# Reading a minibinder's interface with the arsenical resistance operon repressor

The target was the arsenical resistance operon repressor from Gammaproteobacteria, a DNA-binding protein that regulates arsenic resistance genes. The site was a helical surface, assembled from stretches far apart in the sequence, that mixed aromatic, aliphatic and polar side chains.

Target sequence: MPDPIMEAMMLLTPLQLFKNLSDETRLGIVLLLKEMGELCVCDLCTALDEPQPKISRHLAMLRECGLLLDRKQGKWVHYRLSPHIPSWSAQVIEQAWLSQQDNIQVIARKLTVANGATRSKTICL

The starting design, a minibinder of 67 residues: NPETEEEKKERRRNIRIAKRIAKRYFKDQPEVAEAFVEAVKQGTPEEQRKILKYGLMIAIYLAKKNQ

Co-folded model of the target and the binder:
């Protein structure tokens, strides 16, 4: 049986990873963050053409299973892939990213054009 | 809670499918293959069906890259 202390930590299991990635919106979020590094909610809404309540719900699911980290930068919350996920889960994400690379890069270019800047996140105001 | 006999049948079938997908398409990534099969083993029938769909999508793209 697992150690109770270890069970108190959020652990990424194979079921949790594949269950979360078996949704088109959550897969899109993960792959965009893989491609671009760090994004705020409105960037994701723009790129995926989805309403903010839906994107926020999926971000919470991904954060709760340990795939994403968030941080506040001023008044904005930014998300990125966690660098602490196990190597096997990083490999799954890498394979998914390779399989969708052309599509994700097209979507990512939409953010660059819409934002009119290479690094600015403040237009999400 | 114990599974029904019908649920046990579906679980075994889905696990066999997962192993075939892993053997054919994830041969070069053994950690991915193992995680994929384990995820299906641990899922409900609904979760298994969703996970099998995801794995087939990835496998198809990988096959295109290797042709």
């Amino acid at each position: 049986m697992p150690d109770p202390i270890m069970e108190a930590m959020m652990l990424l299991t194979p079921l949790q990873l594949f269950k979360n990635l078996s949704d088109e919106t959550r897969l899109g979020i993960v792959l965009l963050l893989k491609e671009m590094g760090e994004l705020c909610v409105c960037d994701l809404c723009t790129a995926l053409d989805e309403p903010q309540p839906k994107i926020s719900r999926h971000l919470a699911m991904l954060r709760e299973c340990g795939l994403l980290l968030d941080r506040k930068q001023g008044k904005w919350v930014h998300y990125r892939l966690s660098p602490h996920i196990p190597s096997w889960s990083a490999q799954v994400i890498e394979q998914a990213w390779l399989s969708q690379q052309d599509n994700i890069q097209v979507i990512a270019r939409k953010l660059t054009v819409a934002n009119g800047a290479t690094r600015s996140k403040t237009i999400c105001l | 809670n114990p599974e029904t006999e019908e649920e046990k049948k579906e679980r075994r079938r889905n696990i066999r499918i997962a192993k075939r997908i892993a053997k054919r398409y994830f041969k070069d990534q053994p950690e991915v293959a193992e995680a994929f099969v384990e995820a299906v083993k641990q899922g409900t029938p609904e979760e298994q069906r969703k996970i099998l769909k995801y794995g087939l999508m990835i496998a198809i793209y990988l096959a295109k890259k290797n042709q």

Nothing here was measured: every structure and every effect on binding was a computed prediction.

In the starting model, the binder's helix 2 lay against target P14, L15, F18, W88, Q91 and V92, and the loop before it reached target Q95. Helix 3 ran from target K19, past F18, to S99. Each design applied one or two swaps to the current lead, meaning the best design so far, and swaps were carried forward only when the design improved on it.

## Along helix 3

Compared with the starting design, the Y61M variant was predicted to be the weaker binder. Binder Y61 had rested against target S99, whereas methionine only grazed it. A flexible, nonpolar chain may have been a poor substitute for a broad ring with a polar tip. The starting design remained the current lead.

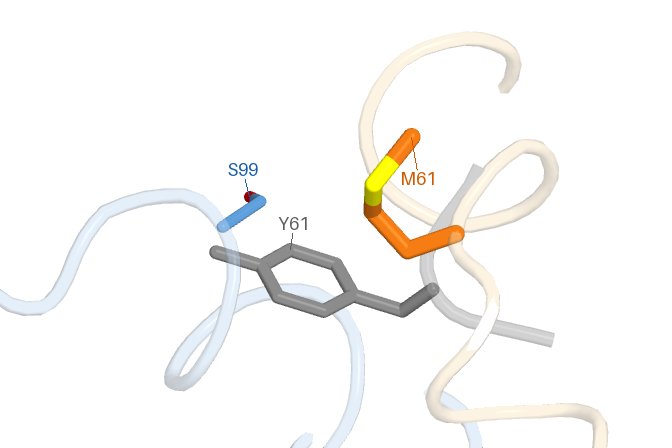
Y61M beside target S99, with the old binder laid onto the new pose; close-ups show the old side chain in gray, the new one in orange and target residues in blue. These views use one predicted model apiece and draw its polar contacts as dashes; the text goes by what most predictions agree on, which may be fewer bonds.

The binder was next modified through K50E+I51F, and its predicted affinity fell sharply. Binder K50 had only brushed target S22, while I51 had sat against target F18. The variant could not be placed reliably on the target, so there were no new contacts to interpret. Phenylalanine might have crowded F18, but the charge reversal could also have contributed.

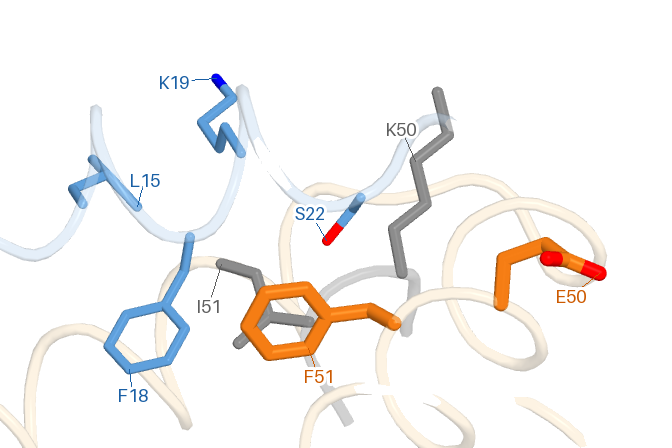
K50E+I51F with target L15, F18, K19 and S22.

## Helix 2 and its neighbours

For binding to the target, V32S+G43M was predicted to be highly detrimental. Binder V32 had nestled against target Q91 and V92, and G43, in the loop after helix 2, had lightly touched target L15. No dependable arrangement of the complex emerged afterwards. Serine removed nonpolar surface and methionine added bulk where there had been no side chain, so either could have been responsible.

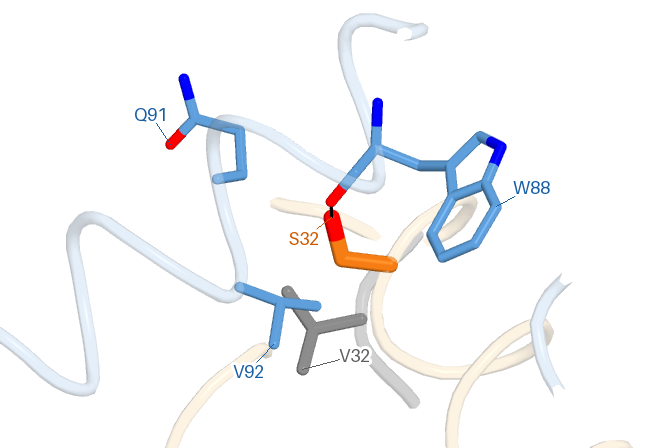
V32S with target W88, Q91 and V92.

The A39I variant lost much of its computed affinity. The methyl group of binder A39 had fitted against target P14 and F18, and with isoleucine the binder's position became uncertain. Because this swap came alone, the loss belonged to it. The likely reason was space: where a helix lies close to its partner, a larger, branched side chain can hold the surfaces apart, however well its hydrophobic character suits them.

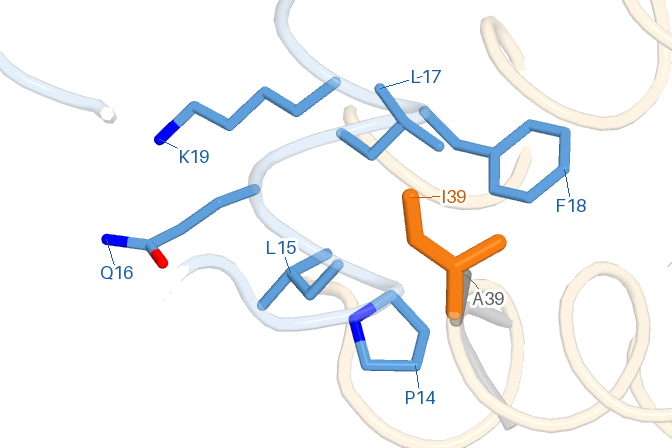
A39I, laid onto the earlier design's pose, with target residues P14 through K19.

Under A35L+E47D, modelled affinity went down steeply. Binder A35 had contacted target P14 and W88, and E47, on helix 3, had formed a salt bridge with target K19. The variant gave no trustworthy binding geometry. Leucine may have been too large for the alanine's place, and aspartate, one carbon shorter than glutamate, may have struggled to reach the lysine.

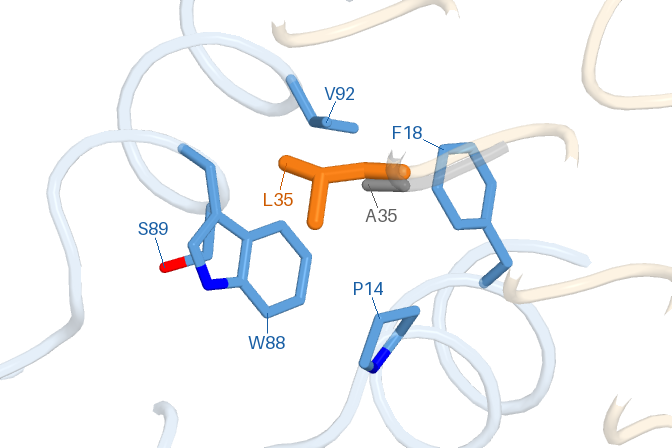
A35L, laid onto the earlier design's pose, with target P14, F18, W88, S89 and V92.

Against the current lead, the A35N+G43F variant was expected to be by far the weaker binder. It altered both the alanine next to target P14 and W88 and the glycine near target L15, and its placement was unresolved. Both replacements for binder A35, one nonpolar and one polar, were larger than alanine. That suggested a size limit, although neither was tested alone.

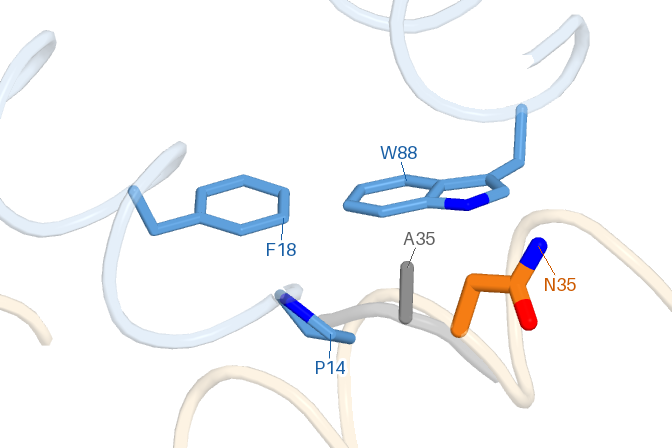
A35N, laid onto the earlier design's pose, with target P14, F18 and W88.

When the binder was changed through E38G, its predicted affinity fell a long way. Binder E38 had leaned on target P14, a reminder that a charged side chain also offers carbon atoms for packing. With glycine, no reliable complex was obtained. Glycine removes that surface and tends to destabilize helices, and either effect could have explained the loss.

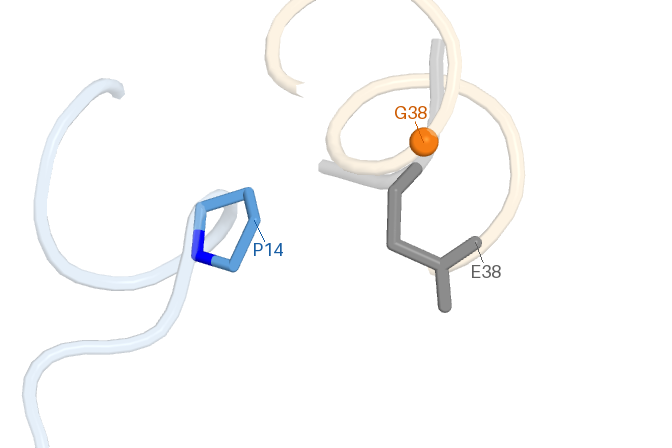
E38G beside target P14.

## The loop before helix 2

As far as binding went, Q29L was predicted to be strongly beneficial. Binder Q29 had lain against target Q95, and leucine kept the same partner, so the contacts alone did not explain the gain. Leucine may have made a better nonpolar cover for the carbon stem of that glutamine. This design became the current lead, and Q29L was carried forward.

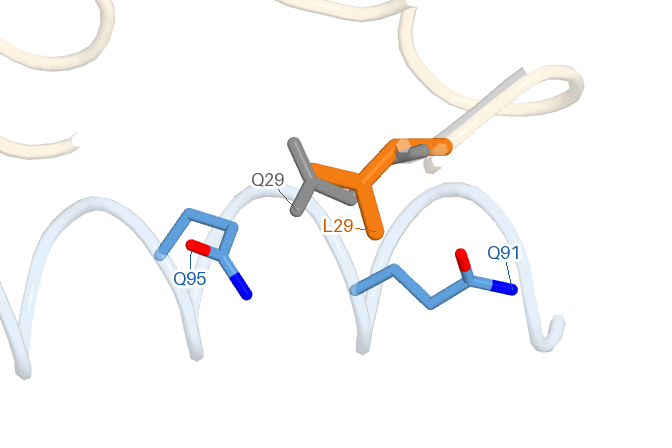
Q29L with target Q91 and Q95.

## The two ends of helix 3

The Y61H+L62V variant roughly kept its predicted affinity. In the current lead, binder Y61 touched target L98 as well as S99. Histidine retained only S99, while valine at binder position 62 settled against target Q95, which leucine had merely skimmed. A loss and a gain may have cancelled, or both may have mattered little. Neither swap was kept.

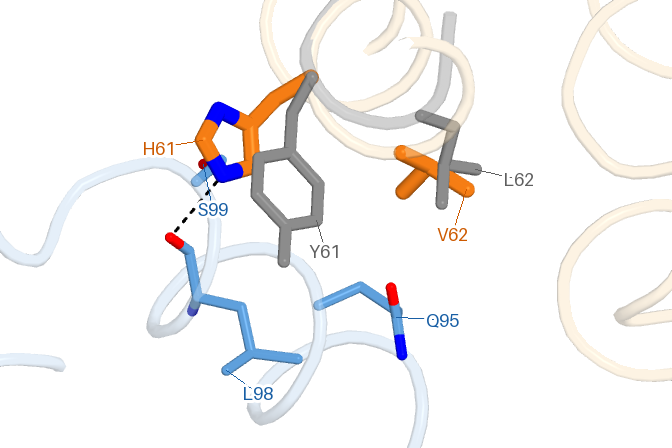
Y61H+L62V with target Q95, L98 and S99.

Under E47Y, computed affinity went down sharply. Tyrosine still lay against target K19, but it could not form the salt bridge that binder E47 had made. Further along the helix, binder Y54 gained contact with target S22 and lost A96, and binder M57 lost target Q100. The charge pair therefore seemed to supply something that simple contact could not, perhaps by positioning helix 3.

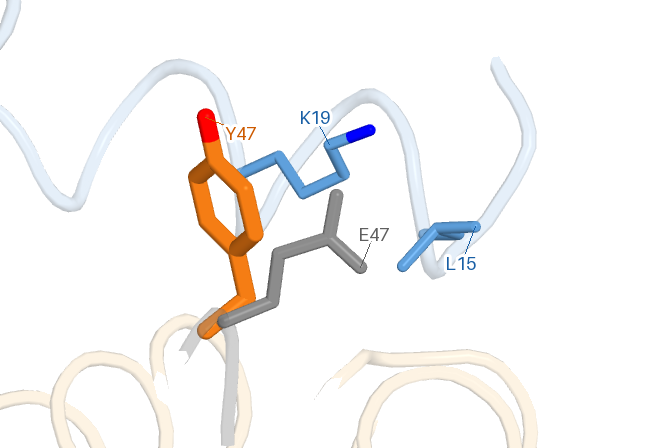
E47Y with target L15 and K19.

Relative to the current lead, the Y61L variant was modelled as the weaker binder. Leucine stayed against target S99 but gave up L98. Binder L62 gained contact with target Q95, while binder Y54 met target S22 and parted from F18, L21 and A96. Like methionine earlier, leucine offered neither a ring nor a polar group, which suggested that a plain nonpolar chain did not suit position 61.

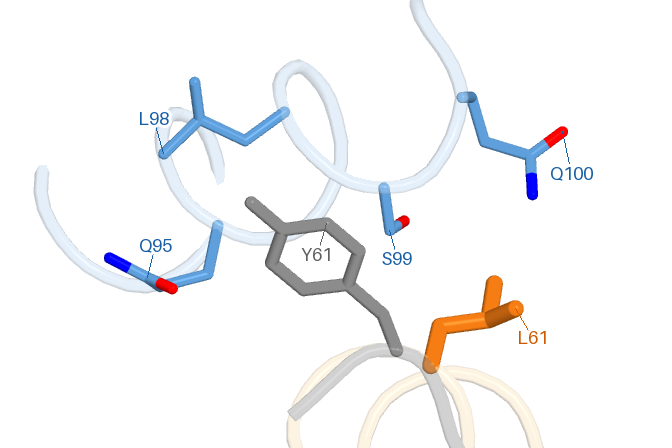
Y61L with target Q95, L98, S99 and Q100.

## Around target F18

With the binder modified through L29N+I51F, its expected affinity fell greatly. Binder L29 had covered target Q95 and I51 had adjoined target F18, but the variant had no well-defined position on the target. Asparagine removed the leucine that had helped earlier, so the loss could not be assigned to phenylalanine alone.

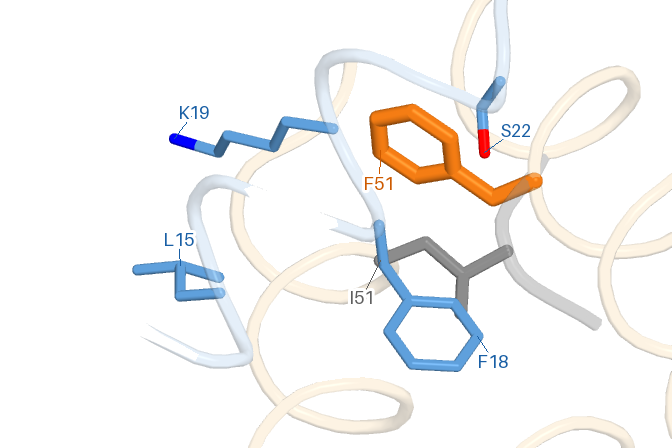
I51F with target L15, F18, K19 and S22.

In terms of predicted binding, V32L+I51F was severely detrimental. It enlarged both the binder side chain facing target Q91 and V92 and the one facing F18, and the resulting complex was too uncertain to interpret. All three designs containing I51F had fared very poorly. This made crowding near F18 a reasonable suspicion, though a second swap was present each time.

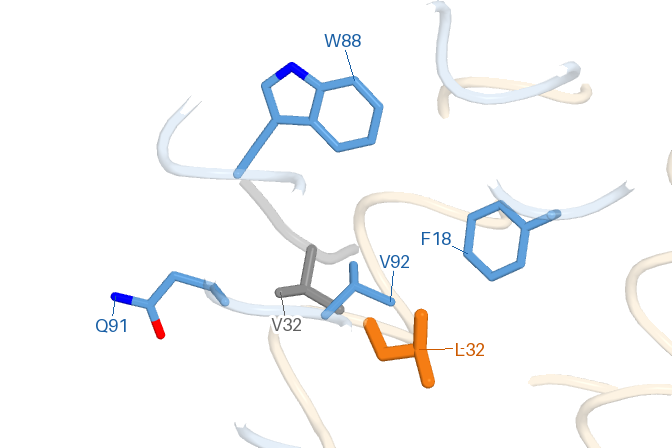
V32L with target F18, W88, Q91 and V92.

The F36V variant lost a great deal of modelled affinity. Binder F36, on helix 2, had contacted target F18, and valine still did, so no missing partner accounted for the result. Valine presumably offered less surface than the aromatic ring, and it is also less favorable in a helix. Keeping a contact evidently did not guarantee keeping its quality.

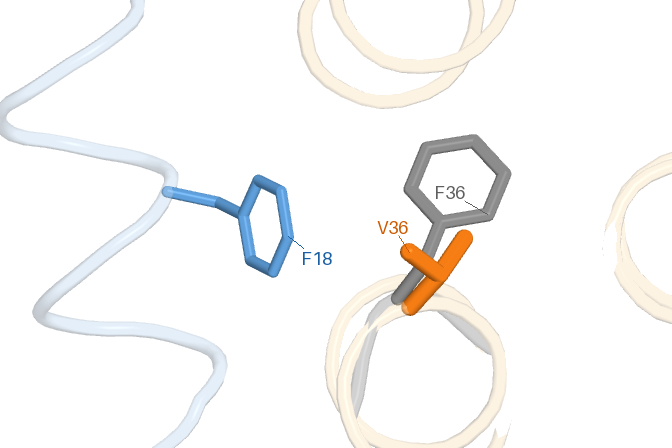
F36V beside target F18.

## The rim of the interface

Under P2E+Y61N, predicted affinity held about steady. Binder position 2, in a loop, had no lasting contact with the target before or after. Asparagine at position 61 lost target L98 but stayed against S99 and hydrogen-bonded to its backbone. Binder I58 gained target A96 and S99, while binder Y54 exchanged target F18, L21 and A96 for S22. The new interactions may have offset the lost ones, and the current lead was unchanged.

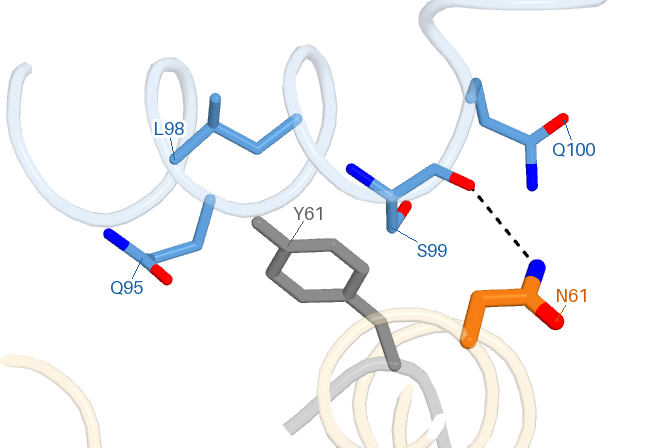
Y61N with target Q95, L98, S99 and Q100.

Set beside the current lead, the G43D variant was predicted to be a much weaker binder. Binder G43 had made only glancing contact with target L15, yet with aspartate the binder could not be positioned with confidence. The loop may have needed a backbone shape that glycine adopts easily, or lacked room for a side chain. Either reading also fitted the earlier designs containing G43M and G43F.

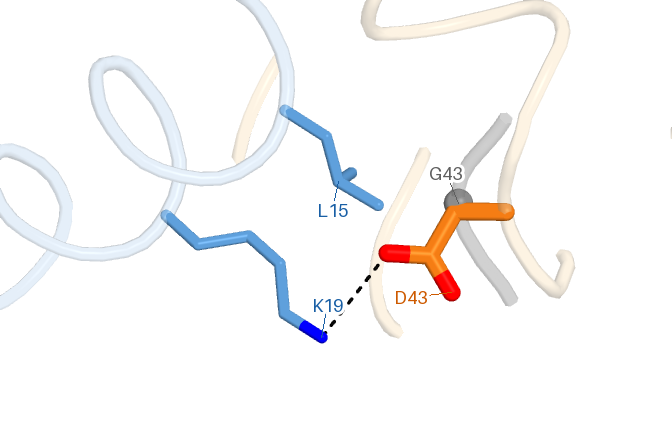
G43D with target L15 and K19.

## Helix 3 across the middle of the site

The binder was modified through Y54F+Y61N, and its predicted affinity rose greatly. Binder Y54 had contacted target F18, L21, L27, V92 and A96. Phenylalanine kept all of these and added S22. Binder N61 touched target S99, without the tyrosine's contact with L98 or the backbone hydrogen bond seen earlier, and binder M57 gained contact with S99.

Because Y61N had been about neutral alongside P2E, Y54F was the likelier source of the gain, although it was never tested alone and the swaps may have cooperated. A tyrosine hydroxyl is costly to bury among nonpolar side chains, so removing it plausibly let the ring sit more comfortably. This design became the current lead.

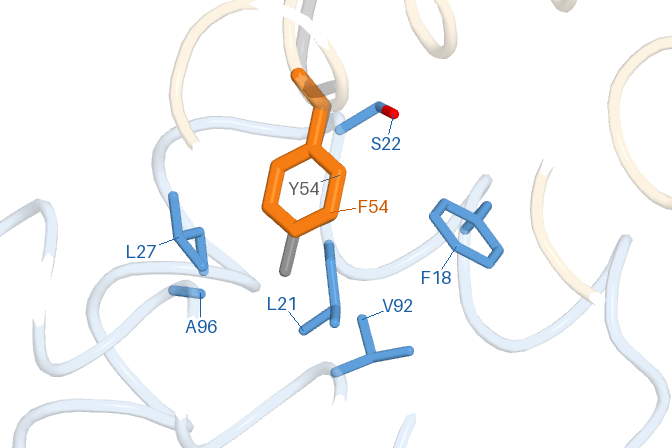
Y54F with target F18, L21, S22, L27, V92 and A96.

## The whole interface

The best design overall carried Q29L+Y54F+Y61N. It was predicted to bind far better than the starting design, and its interface was modelled with confidence.

Final sequence: NPETEEEKKERRRNIRIAKRIAKRYFKDLPEVAEAFVEAVKQGTPEEQRKILKFGLMIAINLAKKNQ

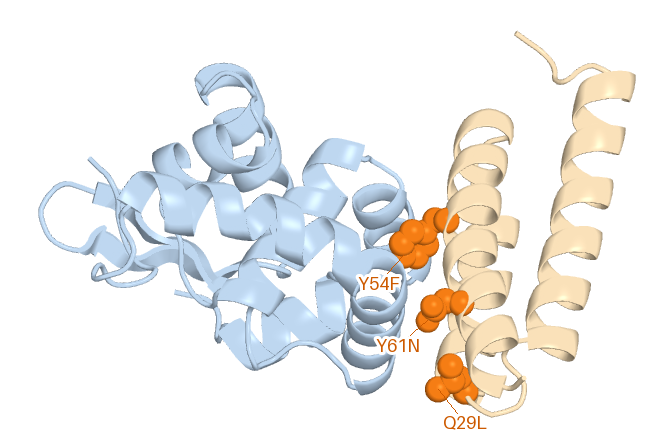
The whole final complex, with the target in pale blue, the binder in pale orange and the side chains that differ from the start as orange spheres.

The predictions favored a nonpolar centre built around target F18. On the binder, that meant an aromatic ring at position 36, isoleucine at 51 and phenylalanine at 54, the last reaching across to target L21, L27, V92 and A96. To either side, they favored leucine at binder position 29 against target Q95, and glutamate at 47 for the salt bridge with target K19.

Along helix 2, the predictions favored a close fit: alanine at 39, glutamate at 38 against target P14, and glycine at 43 in the following loop. Alanine at 35 and valine at 32 also appeared worth keeping, though the evidence came only from paired swaps. Binder position 61 was more tolerant, with tyrosine, histidine and asparagine, all capable of hydrogen bonding, appearing in designs that held up.

The changes to avoid, on these predictions, were added bulk at binder position 39 and probably at 35 and 51, a side chain at 43, glycine at 38, shrinking the ring at 36 to valine, losing the negative charge at 47, and a plain nonpolar chain at 61.